Substitutions in a nanobody against CutA

The starting design is a nanobody modelled against the bacterial divalent-cation tolerance protein CutA, with its framework and CDR2 on the target's helices and its CDR3 along a neighbouring loop.

Target sequence: MPQLLIYITASSPDEALAIGETLVGERLAACVNILPGMISMYWWQGEVQQDEECVLIAKTRDTQVESLIARVKELHSYDCPCVVALPIEKGNPAFLQWIDEQTG

Starting nanobody: QVQLVESGGALVQPGGSLRLSCAASGRPLSEFLMRWYRQAPGKEREWVAYIIESGSSTLYEDSVKGRFTISRDDARNTVYLQMNSLKPEDTAVYYCAAVLRKMFGADIYWGQGTQVTVSS

The two are predicted to dock like this:
Amino acid sequence: MPQLLIYITASSPDEALAIGETLVGERLAACVNILPGMISMYWWQGEVQQDEECVLIAKTRDTQVESLIARVKELHSYDCPCVVALPIEKGNPAFLQWIDEQTG
Amino acid sequence: QVQLVESGGALVQPGGSLRLSCAASGRPLSEFLMRWYRQAPGKEREWVAYIIESGSSTLYEDSVKGRFTISRDDARNTVYLQMNSLKPEDTAVYYCAAVLRKMFGADIYWGQGTQVTVSS
Repeated sequence: MPQLLIYITASSPDEALAIGETLVGERLAACVNILPGMISMYWWQGEVQQDEECVLIAKTRDTQVESLIARVKELHSYDCPCVVALPIEKGNPAFLQWIDEQTG
Repeated sequence: QVQLVESGGALVQPGGSLRLSCAASGRPLSEFLMRWYRQAPGKEREWVAYIIESGSSTLYEDSVKGRFTISRDDARNTVYLQMNSLKPEDTAVYYCAAVLRKMFGADIYWGQGTQVTVSS
């Protein structure tokens, strides 16, 4: 089964922690990484905005992705949160197997 | 603009129970995702429990799961945190927060907090 990194942005480390604990506890992800101190920049209403946000990275397999996205959207403080999947082309086979074992 | 006022914090012995209330005024609570946070002295504020706008989904931080219950009563414009089997580690100022979702962000409104102390 293909494994994926899921890149998620959150409004704060608290939000990232809450979502991350939920994804792991419900076996939607094998593990998560939380990286605070992310600076986001984007166009909004004709101006470039700058915000401080948090990155949440989830490691999962393809069968969980739809459920993971739905759960994040339900819990997230944004109406249109960034939740995107990046396929893992190659990796440590033992770690990839562990992802499959911890999800589902 | 919404104003939030927490109440129900007290000194309680280990194993006891408390019910915190967060009363909102100015806007209907039905517009908001509601959250409880806590902050122990000298520590960072941490999340405790979330409840979505409809009330159909809740989340709990691992250390309170099974002991704390978040609920909402939109008719009374109030959210609650029922805290059972209290431990000294639960000692903190408890805050409620109302989160108004926006497309790429959120507005977050905070109460002033209510003190919970668990000690013999």

Numbering runs sequentially along each chain, without an antibody scheme. Binder R35 forms a salt bridge with target E15, while binder W47, Y50 and L59 cover a helical surface that includes target A18, T22 and L75. Binder S57 hydrogen-bonds to target R71 and E74, and CDR3 follows the target from K73 to C80 and reaches W44. All structures and outcomes here are computed predictions, not measurements. Each design modifies the current lead, initially the starting nanobody.

1. What do R35→T and I52→V do together? Result: Predicted affinity falls. In the lead, R35 pairs with target E15 and I52 rests against target E74, but the variant cannot be placed reliably. Losing the charge pair may matter, though neither substitution is tested alone.

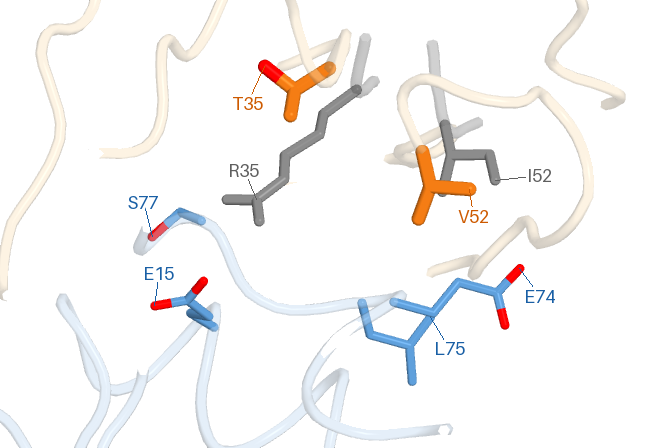
R35→T and I52→V near target E15, E74, L75 and S77, with old side chains gray, new ones orange and target residues blue. Each close-up shows one of several predicted models, with close polar atoms joined by dashes; a bond that most other predictions lack is treated as absent in the text.

2. How does A106→G in CDR3 fare? Result: It underperforms in silico. The alanine lies against target S77, and the glycine variant has no dependable placement. Removing the methyl group plausibly costs packing and loosens the loop.

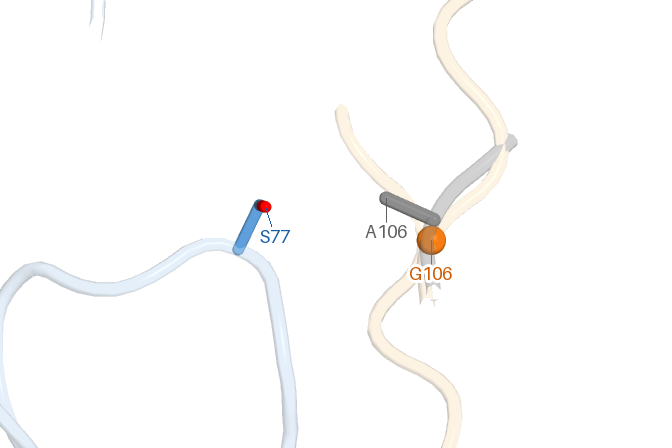
A106→G beside target S77.

3. What follows from R35→L with G105→F? Result: Predicted affinity is lower. Leucine cannot form the CDR1 salt bridge to target E15, and phenylalanine adds bulk where glycine only grazes target S77 and Y78. The new arrangement is uncertain, and either change could be responsible.

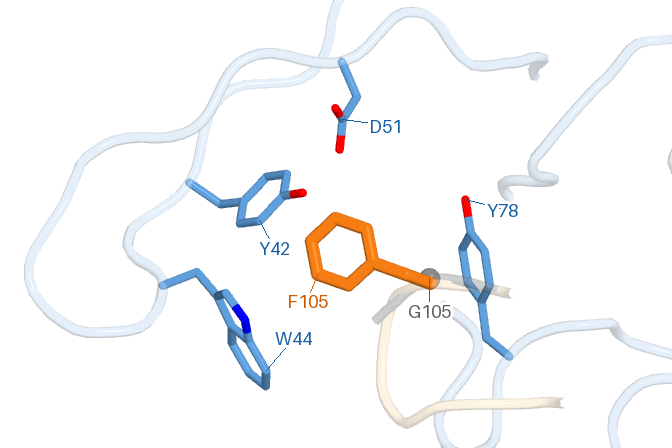
G105→F among target Y42, W44, D51 and Y78.

4. What is the effect of I52→K with S57→Q in CDR2? Result: The predicted effect is negative. Both original residues touch target E74, and S57 hydrogen-bonds to it and to target R71. Lysine might seem suited to a nearby glutamate, but no trustworthy complex emerges. The longer side chains may crowd this site.

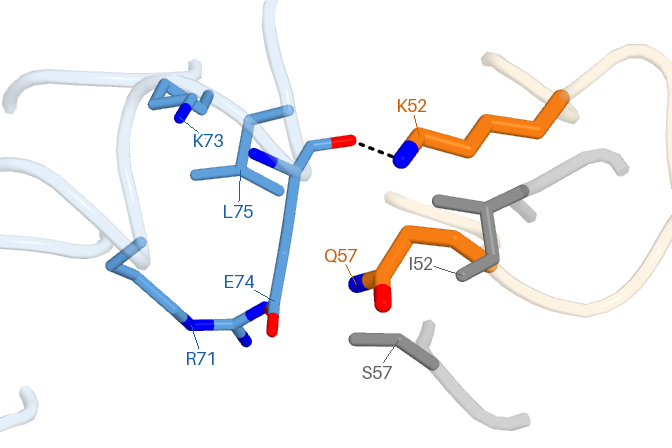
I52→K and S57→Q near target R71, K73, E74 and L75.

5. What happens with L59→M and G105→R? Result: Predicted affinity rises. In CDR2, M59 keeps leucine's contacts with target T22 and L75 and adds A18. In CDR3, R105 replaces a glancing contact with packing against target W44 and a salt bridge to D51. Binder T58 also gains a backbone hydrogen bond to target R71. Nonpolar fit and charge pairing may both contribute, and both substitutions are carried forward.

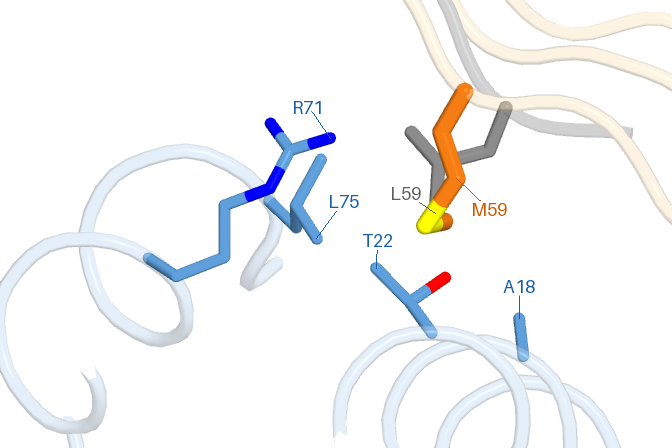
L59→M among target A18, T22, R71 and L75.

6. How do M103→R and A106→P affect the design? Result: The modelled interface improves. M103 touches target W44 and bonds to the backbone of C80, whereas R103 lies against both and makes a backbone hydrogen bond to target D79. P106 extends alanine's contact with target S77 to S11 and Y78, and may stiffen CDR3. Nearby, binder K102 gains a backbone bond to target S77, R101 trades target Y78 for D79, and F104 trades target C80 for Y42. This design becomes the current lead.

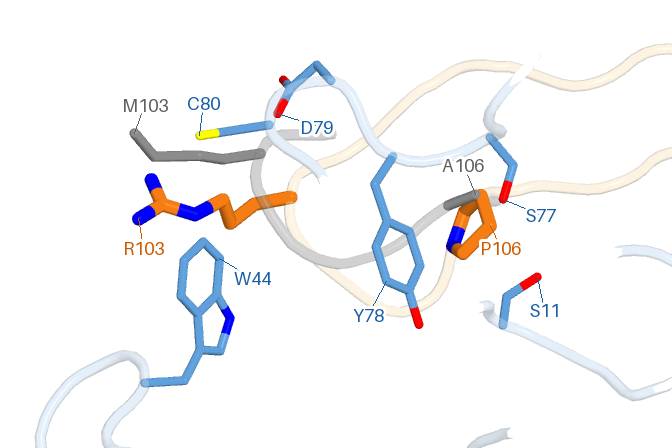
M103→R and A106→P with target S11, W44 and S77 through C80.

7. What does T58→V in CDR2 do? Result: Predicted affinity is essentially unchanged. The backbone hydrogen bond to target R71 gives way to a faint contact, while binder W47 gains a backbone bond to target D14. These changes may offset each other, and the lead keeps T58.

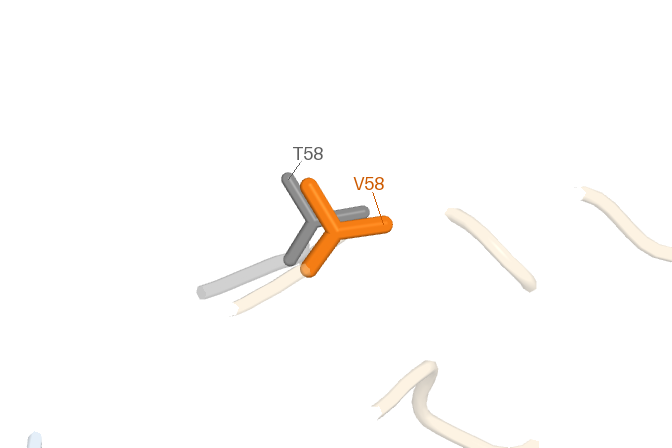
T58→V, with no target residue close enough to be drawn.

8. How does Y50→L in CDR2 compare with the current lead? Result: The modelled interface deteriorates. Tyrosine meets target A18, whereas leucine meets target L75, and binder W47 loses touch with target L17. The larger aromatic ring probably fills this space better.

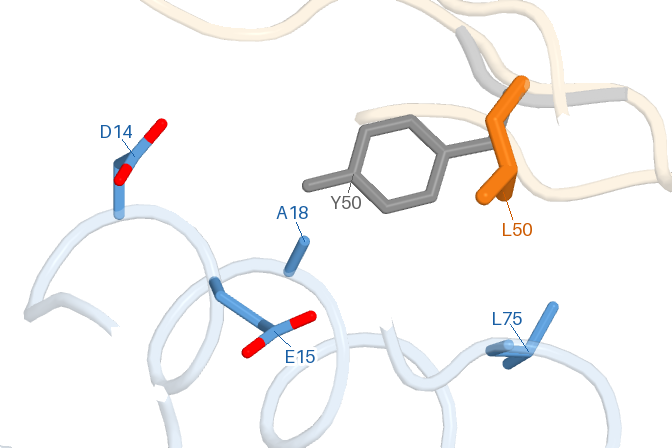
Y50→L near target D14, E15, A18 and L75.

9. What comes of K102→M with R105→L? Result: Predicted affinity falls sharply. In the lead, K102 bonds backbone to backbone with target S77 and D79, and R105 pairs with target D51. The variant's position is uncertain. Removing positive charges beside these aspartates is a likely cause, although the substitutions cannot be judged separately.

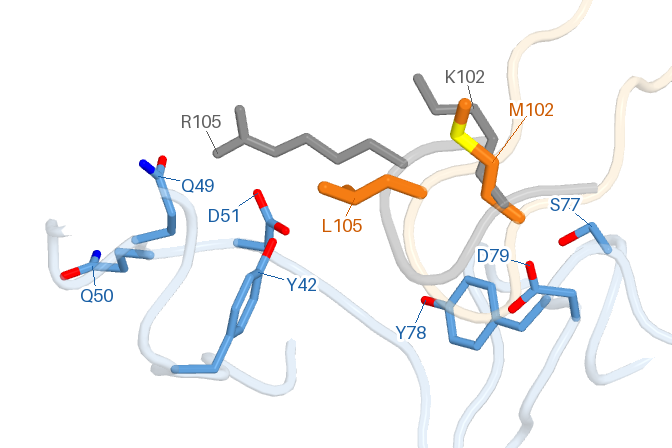
K102→M and R105→L, laid onto the earlier design's pose, near target Q49, D51, S77 and D79.

10. What does I52→N do? Result: It outperforms the lead in silico. Isoleucine presses against target E74, while asparagine only brushes E74 and L75, and binder Y50 gains contact with target L75. A polar residue may sit more comfortably beside the glutamate, or leave room for Y50. N52 is carried forward.

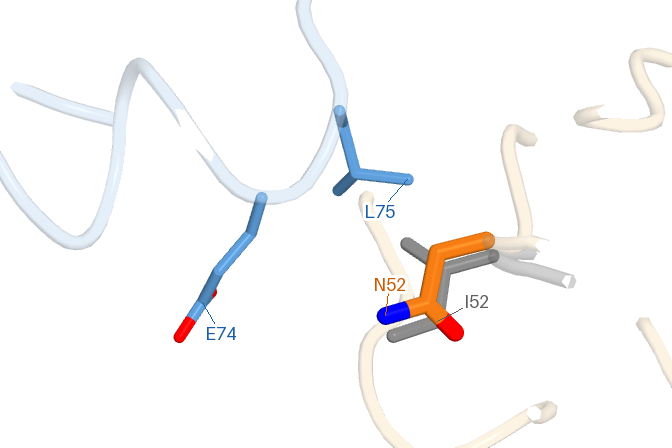
I52→N beside target E74 and L75.

11. How do M59→F and V99→I fare together? Result: Predicted affinity is lower. F59 keeps target T22 and L75 and adds R71 and E74, but gives up A18. Either residue at binder position 99 touches target S77. Binder L33 loses target L75, and the hydrogen bonds from binder Y37 to target D14 and binder S57 to target R71 disappear. The rigid ring may displace its neighbours, though V99→I could contribute.

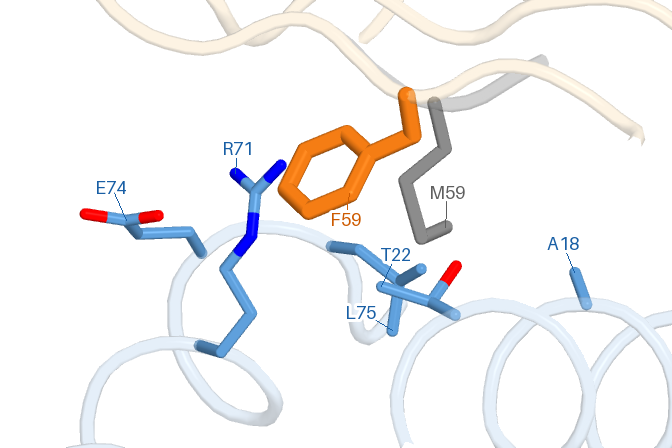
M59→F among target A18, T22, R71, E74 and L75.

12. What is the effect of Y50→S with R101→K? Result: The predicted effect is strongly negative. Tyrosine covers target A18 and L75, while serine scarcely reaches L75. Binder W47 loses target E21, and M59 shifts from target A18 to R71. K101 preserves arginine's bonds to the backbone of target K73, E74 and H76 and adds contact with Y78. This points toward the missing ring, without clearing the lysine.

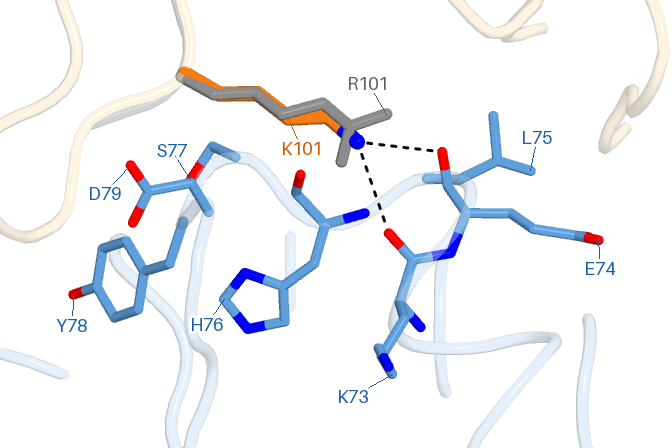
R101→K along target K73 through D79.

13. What happens with M59→L? Result: Predicted affinity is much lower. Leucine retains target T22 and L75 but loses A18, while binder Y37 gains packing against target D14. This single reversal shows that methionine matters in the current lead, perhaps because its flexible, unbranched chain spans the patch.

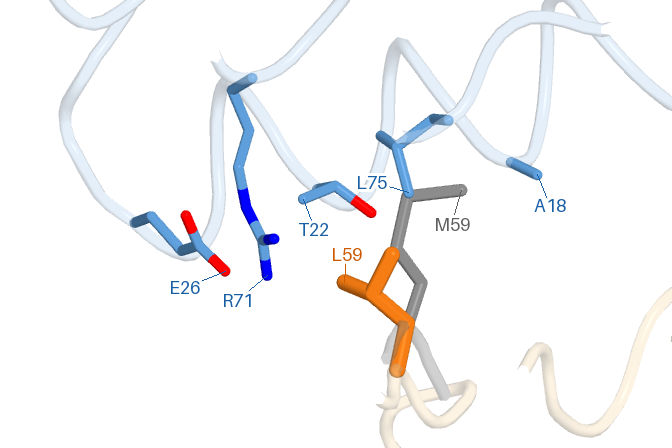
M59→L near target A18, T22, E26, R71 and L75.

14. How does S57→N fare? Result: The modelled interface deteriorates markedly. Asparagine keeps serine's hydrogen bond to target E74 but not the one to R71. Binder T58 also loses its bond to target R71, L33 loses target L75, and M59 loses target A18. The extra bulk seems to unsettle the surrounding contacts.

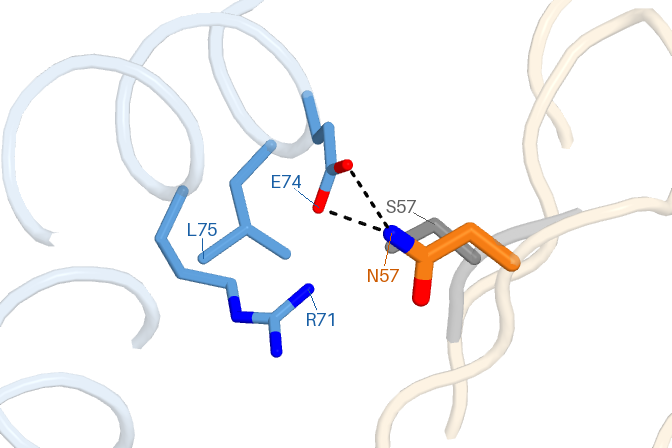
S57→N beside target R71, E74 and L75.

15. What do S57→T and F104→A do together? Result: Predicted affinity falls steeply. Threonine adds a branch where serine bonds to target R71 and E74, and alanine removes the ring lying against target Y42 and W44. Either could be costly, and there is no reliable complex to distinguish them.

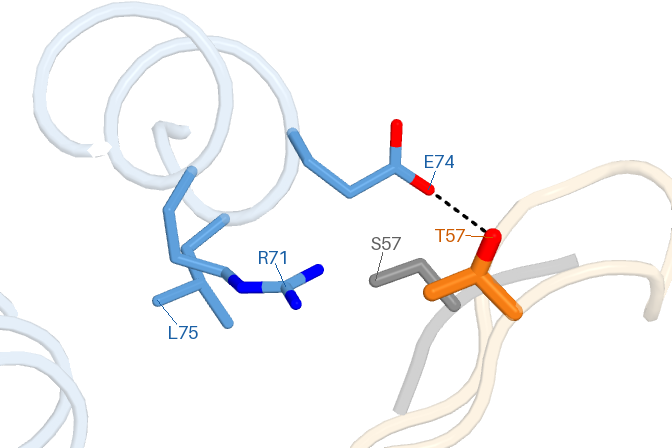
S57→T beside target R71, E74 and L75.

16. What about S57→T with R103→F? Result: The design underperforms badly in silico, and its placement is uncertain. In the current lead, R103 touches target W44 and C80 and forms both a backbone bond and a salt bridge with D79. Phenylalanine cannot supply that charge, but threonine may also disturb serine's bonds to target R71 and E74, so the cause is unresolved.

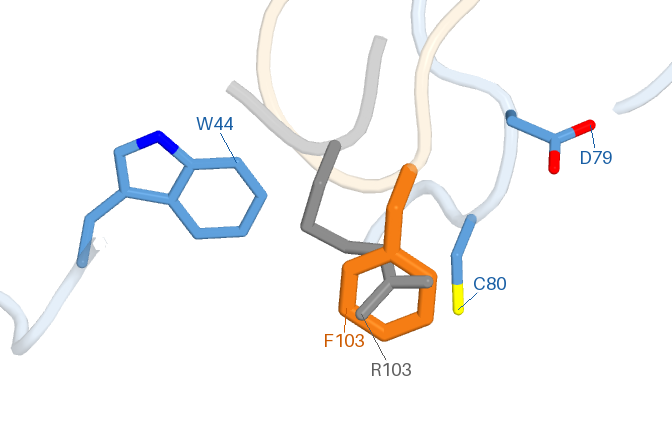
R103→F near target W44, D79 and C80.

17. What does P106→A do? Result: Predicted affinity is far lower. Proline nestles against target S11, S77 and Y78, whereas the alanine variant cannot be positioned with confidence. Together with the glycine result, this suggests that packing and backbone restraint help here.

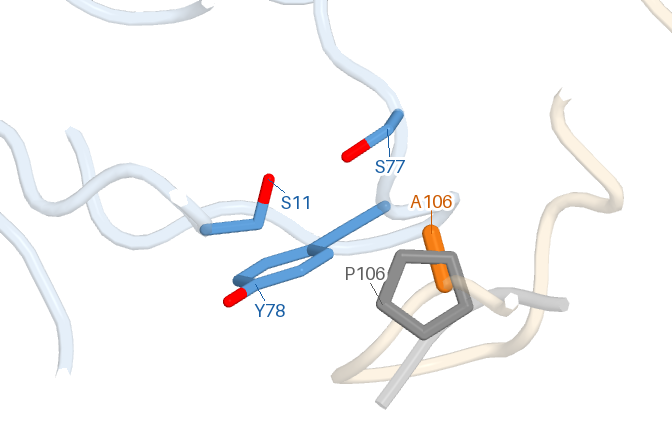
P106→A near target S11, S77 and Y78.

The best overall is design 10, carrying I52→N, L59→M, M103→R, G105→R and A106→P. Its predicted affinity is much higher than the starting nanobody's, and its interface is modelled with confidence.

Final nanobody: QVQLVESGGALVQPGGSLRLSCAASGRPLSEFLMRWYRQAPGKEREWVAYINESGSSTMYEDSVKGRFTISRDDARNTVYLQMNSLKPEDTAVYYCAAVLRKRFRPDIYWGQGTQVTVSS

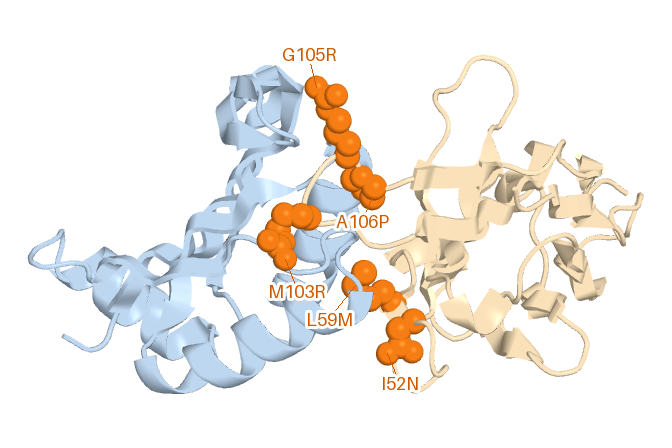
The final complex, with the target pale blue, the binder pale orange and side chains that differ from the start as orange spheres.

Against CutA's helices, the predictions favor an aromatic residue at binder position 50 and flexible methionine at 59, covering target A18 and L75 alongside binder W47. They favor small serine at 57, bonding to target R71 and E74, and polar asparagine at 52. Binder R35 retains its pairing with target E15, though it is never tested alone.

In CDR3, the predictions favor proline at 106 and a positively charged loop. R103 and R105 pair with target D79 and D51, R101 and K102 hold the target backbone, and aromatic F104 meets target Y42 and W44. Apart from proline, support for these residues comes from paired substitutions.

The predictions argue against enlarging binder residue 57, removing the ring at 50, putting leucine at 59 or loosening 106. Less certainly, they disfavor phenylalanine at 59, alanine at 104 and uncharged replacements for the arginines that face the target's acidic residues.